Side-chain preferences of an antibody Fv against a viral CD59 homolog

The surface covered by the binder combined β-strands with neighbouring loops, and offered hydrophobic side chains and exposed backbone interspersed with lysines. It belonged to the surface glycoprotein CD59 homolog of Saimiriine herpesvirus 2. All structures and binding changes described here were computed predictions rather than experimental observations.

Target sequence: LQCYNCSHSTMQCTTSTSCTSNLDSCLIAKAGSGVYYRCWKFDDCSFKRISNQLSETQLKYHCCKKNLCNVNKGIEN

Starting Fv: VH: QVQLVQSGAEVKKPGASVKVSCKASGYTFTQYNIHWVRQAPGQGLEWMGYIDPFDGDTKYNEKFKGKATMTSDTSASTAYMELSSLRSDDTAVYYCARSTMTYYDFDYWGQGTTVTVSS VL: DIVMTQSPSTLSASVGDRVTITCKASQSVRDWLAWYQQKPGKAPKLLISDATSLQSGVPSRFSGSGSGTEFTLTISSLQPDDFATYFCQQDDPTPLTFGQGTKLEIK

Predicted structure:
Amino acid sequence: LQCYNCSHSTMQCTTSTSCTSNLDSCLIAKAGSGVYYRCWKFDDCSFKRISNQLSETQLKYHCCKKNLCNVNKGIEN
Amino acid sequence: QVQLVQSGAEVKKPGASVKVSCKASGYTFTQYNIHWVRQAPGQGLEWMGYIDPFDGDTKYNEKFKGKATMTSDTSASTAYMELSSLRSDDTAVYYCARSTMTYYDFDYWGQGTTVTVSS
Amino acid sequence: DIVMTQSPSTLSASVGDRVTITCKASQSVRDWLAWYQQKPGKAPKLLISDATSLQSGVPSRFSGSGSGTEFTLTISSLQPDDFATYFCQQDDPTPLTFGQGTKLEIK
């Protein structure tokens, strides 16, 4: 599985990586500080797990299971 | 159970404005985008834009910039679209529909709001 | 803007027929394509996402195929409930665009 992987950005993420086999999804998470792009375990796609790992208290997030699916369409023109 | 319920039909004169509401229930309102899609009588579907209720971000189809204004009220789980300076060719059914952050296909739609603009 | 062109515009068929509707994008949309069914006076209903993924509750006689610029919706054995208008929609990139629709009528 390929996912976009940017540590923290207000800009378009163009860096991708191959996920390790235990990370079966791509995460996109919007927070006040920017947008996160990660390989992620689908079972950990919850507010509590994401909030803890990213140290963010306000989150909008989605996990998806296709290559490079964690795009931010708000800025990817 | 996810549901989007829109405000009722409107009849307006040219030059007026109209504000259509879309009340969401059955899910966390800020976790999805709300899109607006119009369908003129006997015509296909036309995407107008969306609002992200999480932060109020909007994106408009260029065709509708200056015509449509999209807002939301998170405390009421409601999205709004206001159409200004109405013309007869603004007569259409206006739908709200939700999407995830990344897949802008629409798994749930409002029932539609008919806006009729006539003299 | 990506132009989505459906063919045919109108299709007449009988119950039990296998029908095929095509959708052509003016440039590649990868597999980021959805199919909707719309009956008169009602909102569209999502049938297929990601070109091939059948939505929950949609009968297995519906299937989608294709990638890039050409996509197909197939109904393997047409039922009375399937007479409707069908739209394709791309979601890569914005503005999101729909095909002009294919009206499926009883023959």

Residues were numbered sequentially along each chain, not by an antibody scheme. In the starting model, heavy-chain Asp52, Phe54 and Asp55 gathered around target Lys30 and Lys60, while heavy-chain CDR-H3 reached from the strands to the loop carrying target Lys73. Light-chain Trp32 and Asp91 also engaged that loop.

(1) With heavy-chain Pro53→Gln and Met101→Glu installed, the Fv was predicted to be far inferior to the starting design. Heavy-chain Met101 had rested against target Ile28, Lys60 and Tyr61, whereas the proline only grazed target Lys60. The mutant could not be placed reliably. Burying a carboxylate may have been costly, or losing the proline may have disturbed CDR-H2, and neither replacement was kept.

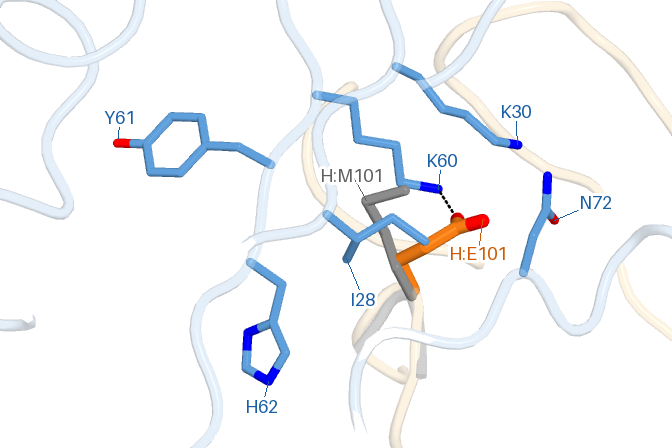
Heavy-chain Met101→Glu near target Ile28, Lys60 and Tyr61, with the old side chain gray, the new one orange and target residues blue. Each close-up shows one of several predicted models, with close polar atoms joined by dashes; some don't hold up in repeat predictions, and the text doesn't count them.

(2) When heavy-chain Asn33→Asp, Asp57→Asn and Met101→Ile were introduced, predicted binding held about steady. Heavy-chain Asp33 turned a hydrogen bond to target Lys60 into a salt bridge, and heavy-chain Asn57 remained peripheral. The isoleucine lay against target Ile28 and Lys60 but lacked the methionine's contact with Tyr61. Gains and losses may have cancelled, and the starting design was retained.

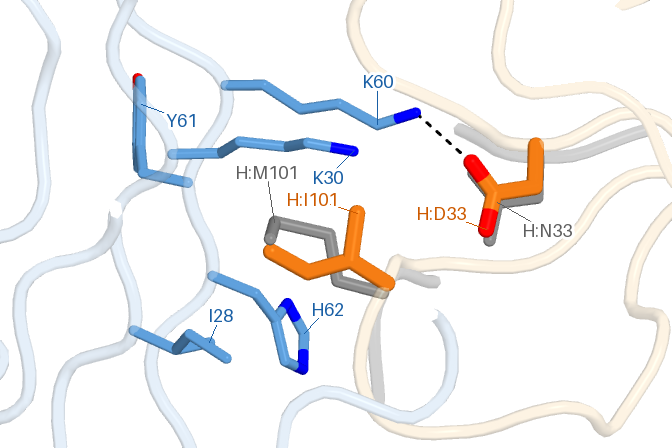
Heavy-chain Met101→Ile and Asn33→Asp with target Ile28, Lys60 and Tyr61.

(3) Judged against the starting design, the mutant carrying heavy-chain Gln31→Val and Asn33→Ala with light-chain Asp91→Thr had a far looser predicted hold. The glutamine had hydrogen-bonded to the backbone of target Leu59 and Tyr61, the asparagine had bonded to target Lys60, and the aspartate had paired with target Lys73. No dependable pose emerged, but removing these polar partners together was a plausible cause. The mutant was discarded.

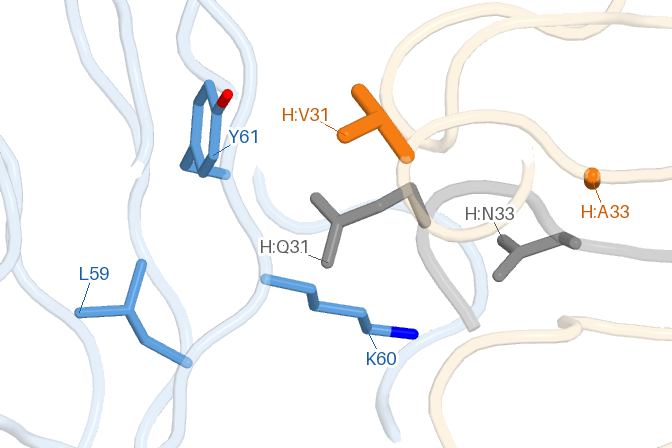
Heavy-chain Gln31→Val and Asn33→Ala beside target Leu59, Lys60 and Tyr61.

(4) Engineered into the starting design, heavy-chain Gln31→Asn, Met101→Ile and Tyr103→Asp tightened predicted binding. The isoleucine preserved the methionine's packing, reached target Asn72 and made a main-chain hydrogen bond with the backbone of target Lys73. The shorter asparagine kept the bond to target Tyr61 but not Leu59, and the aspartate gave up packing against target Cys64 and Cys69. Elsewhere, heavy-chain Tyr104 gained a bond to the backbone of target Gly74, while light-chain Asp31 lost its salt bridge to target Lys66. The branched isoleucine may have steadied CDR-H3, although its effect was not isolated. This became the best design so far.

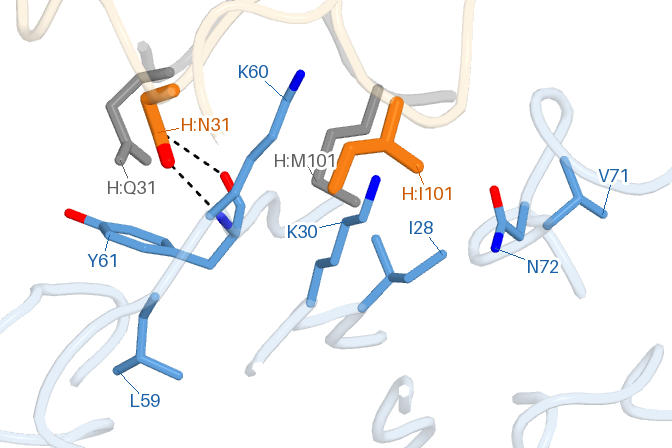
Heavy-chain Met101→Ile and Gln31→Asn with target Ile28, Lys60, Tyr61 and Asn72.

(5) The comparison of heavy-chain Asn31→Gln plus Thr102→Ser with the best design so far ended in a predicted tie. Glutamine recovered the backbone bond to target Leu59. Serine, lacking threonine's methyl group, shed packing against target Ile28, His62 and Asn70 but hydrogen-bonded to the backbone of Val71. The exchange appeared roughly balanced and was not adopted.

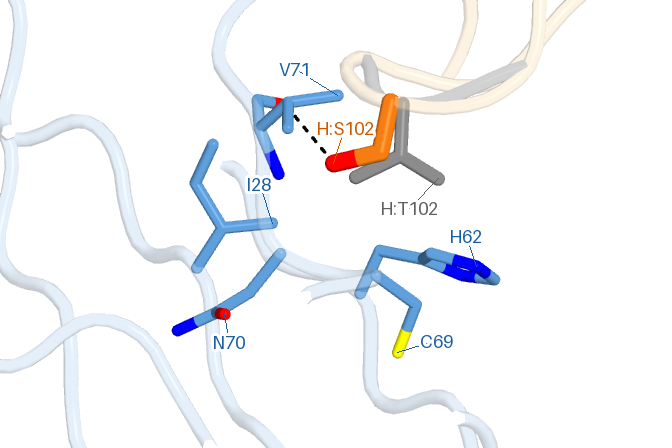
Heavy-chain Thr102→Ser among target Ile28, His62, Asn70 and Val71.

(6) Heavy-chain Thr102→Ser and Asp103→Tyr, applied to the best design so far, yielded a tighter predicted binder. Serine again traded packing for the backbone bond to target Val71. Where the aspartate had made only glancing contact, the restored tyrosine lay against target His62, Cys64 and Cys69, and light-chain Asp50 re-engaged target Lys66. Since the serine had accompanied a tie in mutant 5, the aromatic ring was the likelier contributor, perhaps helped by its smaller neighbour. Both replacements were carried forward.

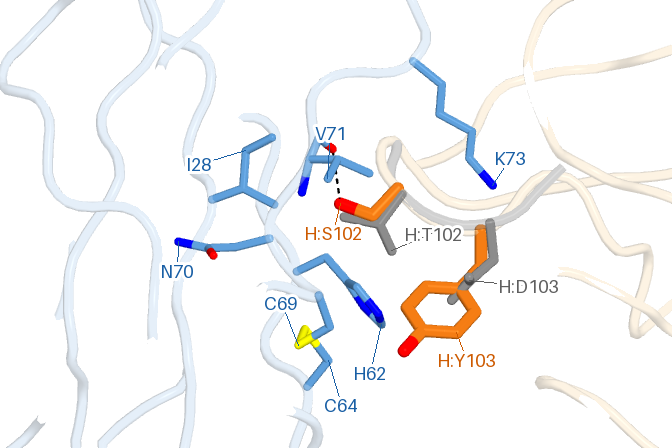
Heavy-chain Thr102→Ser and Asp103→Tyr with target His62, Cys64, Cys69 and Val71.

(7) With heavy-chain Asn31→Gln and light-chain Asp92→Ile installed, the Fv was predicted to be about equivalent to the best design so far. Glutamine again reached the backbone of target Leu59, while light-chain position 92 merely brushed target Lys73 with either side chain. The added hydrogen bond brought no evident benefit, and neither replacement was retained.

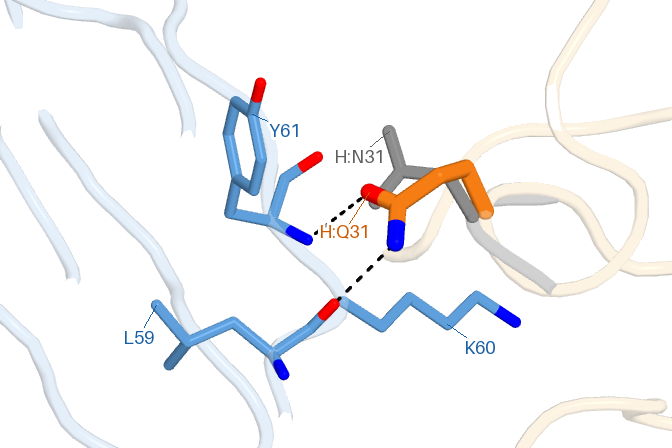
Heavy-chain Asn31→Gln beside target Leu59, Lys60 and Tyr61.

(8) When heavy-chain Asn31→Gln was introduced with light-chain Pro93→Arg, computed binding stayed much the same. Glutamine added its bond to target Leu59, and neither the proline nor the arginine touched the target consistently. Heavy-chain Lys59 gained a bond to the backbone of target Lys73 as heavy-chain Tyr104 lost its bond to target Gly74, possibly an even trade. Mutant 6 remained the best design so far.

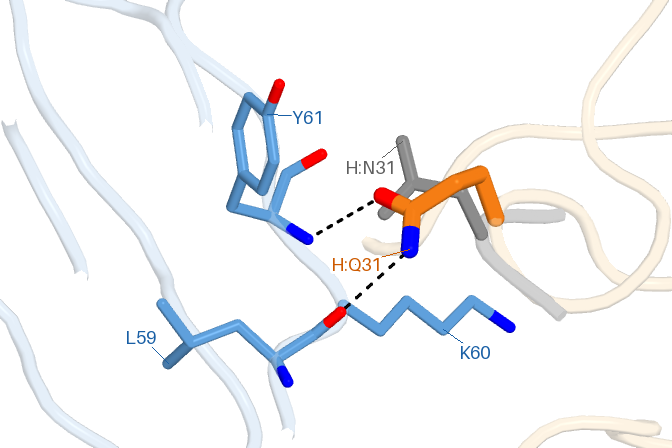
Heavy-chain Asn31→Gln shown with target Leu59, Lys60 and Tyr61.

(9) Judged against the best design so far, the heavy-chain Asn33→Asp and Tyr104→Phe mutant had a much looser predicted hold. The asparagine had bonded to target Lys60, and the tyrosine had leaned on target Lys73 while bonding to the backbone of Gly74. Without a trustworthy pose, contacts could not explain so large a loss, particularly as the same aspartate had been tolerated in mutant 2. The pair was dropped.

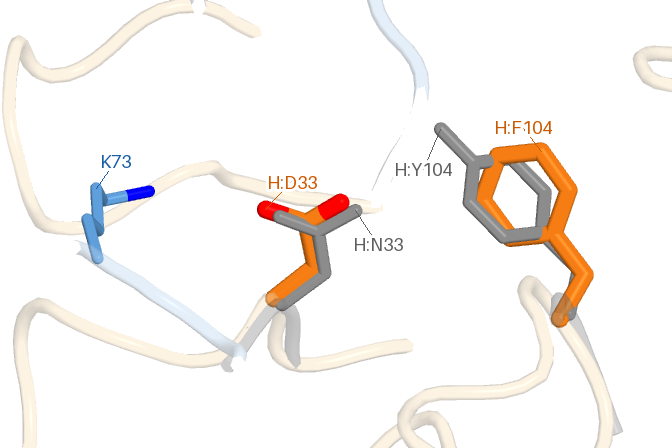
Heavy-chain Tyr104→Phe and Asn33→Asp with target Lys73, the old binder superimposed on the new pose.

(10) Engineered into the best design so far, heavy-chain Ser102→Val and light-chain Val29→Ile loosened predicted binding. The new valine settled against target His62 and Cys64 and, having no hydroxyl, forfeited the bond to the backbone of Val71. Heavy-chain Tyr103 also lost its packing with target Cys69, as did light-chain Trp32 with target Val71. Light-chain position 29 made no lasting contact in either form, so the serine's removal was the more probable cause. Neither replacement was kept.

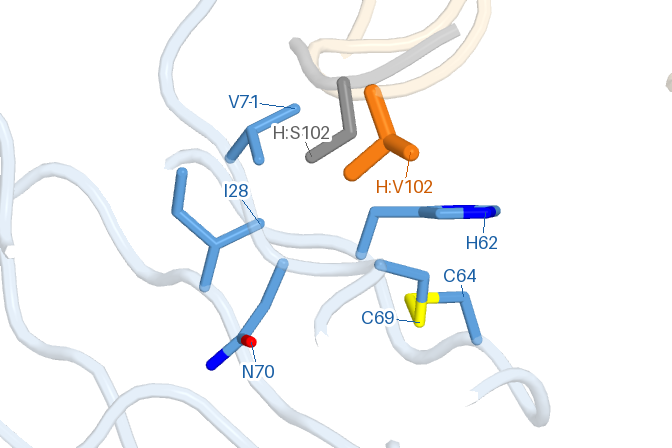
Heavy-chain Ser102→Val among target His62, Cys64, Cys69 and Val71.

(11) When heavy-chain Asn31→Gln and Asn33→Asp plus light-chain Ser53→Thr were set against the best design so far, the predicted advantage lay with the existing design. The aspartate formed a salt bridge with target Lys60, but the glutamine, while bonding to target Leu59, lacked the asparagine's packing against that lysine. Light-chain position 53 stayed marginal, and light-chain Asp50 lost its backbone bond to target Lys66. The salt bridge may not have repaid the cost of desolvating another carboxylate at a lysine already paired with heavy-chain Asp52. The mutant was set aside.

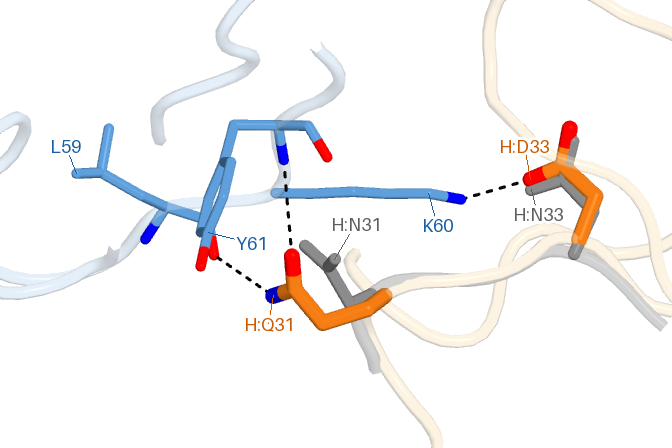
Heavy-chain Asn31→Gln and Asn33→Asp near target Leu59, Lys60 and Tyr61.

(12) Heavy-chain Asn31→Gln and Tyr104→Phe, applied together, yielded a looser predicted binder than the best design so far. Phenylalanine still rested on target Lys73 but lost the hydrogen bond to Gly74. Glutamine gained the bond to target Leu59 and gave up packing against Tyr61. Either loss could have contributed, and the pair was not adopted.

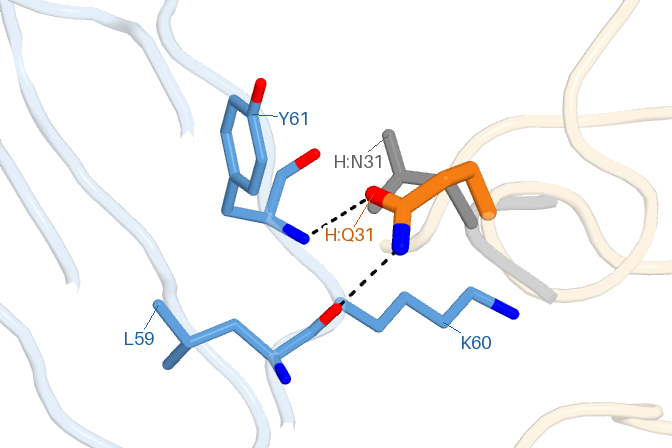
Heavy-chain Asn31→Gln alongside target Leu59, Lys60 and Tyr61.

(13) With heavy-chain Asn33→Tyr, Ser102→Thr and Tyr103→Asp installed, the Fv was predicted to be an inferior binder. Heavy-chain Tyr33 touched target Lys60 without the former hydrogen bond. Threonine regained broader packing at the expense of the bond to target Val71, and aspartate surrendered the ring's packing with target His62, Cys64 and Cys69. These last two replacements undid mutant 6, which could alone have explained the decline. The best design so far was unchanged.

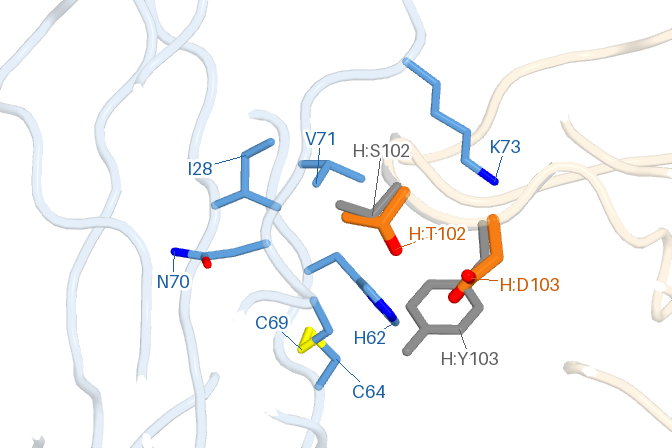
Heavy-chain Ser102→Thr and Tyr103→Asp with target His62, Cys64, Cys69 and Val71.

(14) When heavy-chain Tyr104→Phe and light-chain Pro93→Arg were introduced, the model predicted tighter binding. Phenylalanine stayed against target Lys73 without the bond to Gly74, arginine came just within reach of target Asn77, and heavy-chain Ile101 added packing against target Lys30. These small shifts did not readily explain the gain. Neither replacement had featured in an improvement with other partners, so their value appeared to depend on context. Both were kept.

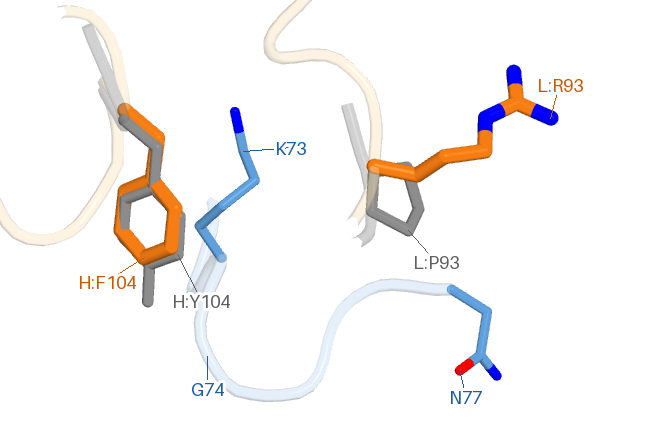
Heavy-chain Tyr104→Phe and light-chain Pro93→Arg near target Lys73, Gly74 and Asn77.

Mutant 14 was the best design overall, with a confidently modelled interface and far better predicted binding than the starting Fv. It carried heavy-chain Gln31→Asn, Met101→Ile, Thr102→Ser and Tyr104→Phe, together with light-chain Pro93→Arg.

Final Fv: VH: QVQLVQSGAEVKKPGASVKVSCKASGYTFTNYNIHWVRQAPGQGLEWMGYIDPFDGDTKYNEKFKGKATMTSDTSASTAYMELSSLRSDDTAVYYCARSTISYFDFDYWGQGTTVTVSS VL: DIVMTQSPSTLSASVGDRVTITCKASQSVRDWLAWYQQKPGKAPKLLISDATSLQSGVPSRFSGSGSGTEFTLTISSLQPDDFATYFCQQDDRTPLTFGQGTKLEIK

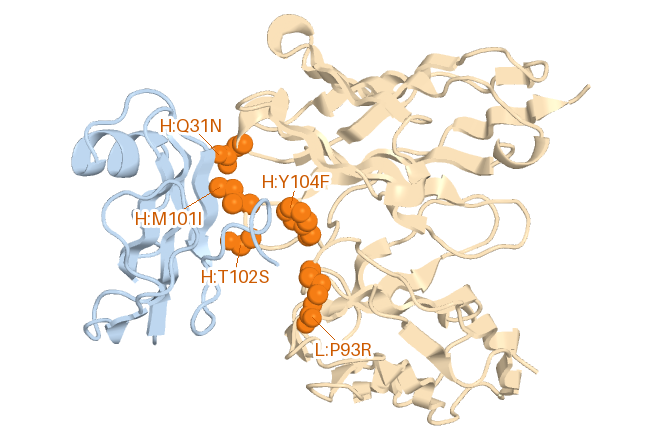
The final complex, with the target pale blue, the binder pale orange and side chains that differ from the start as orange spheres.

Taken together, the predictions favored polar partners for the target's lysines: heavy-chain Asn33, Asp52 and Asp55 around target Lys30 and Lys60, and light-chain Asp91 at target Lys73. Heavy-chain Phe54 and light-chain Trp32 supplied aromatic packing, although neither was varied. At heavy-chain position 31, asparagine sufficed to bond to the backbone of target Tyr61. In heavy-chain CDR-H3, the preferred combination was a branched hydrophobic residue at 101 against target Ile28, a small hydroxyl-bearing residue at 102 for the backbone of target Cys69 and Val71, tyrosine at 103 over target His62 and Cys64, and an aromatic ring at 104 against target Lys73. Phenylalanine was favored there only alongside light-chain Arg93.

The predictions disfavored mutants with glutamate at heavy-chain position 101, valine at heavy-chain position 102, or several polar partners removed at once, and no mutant that replaced heavy-chain Asn33 improved. Because every mutant carried more than one replacement, these preferences applied most securely to the combinations tested.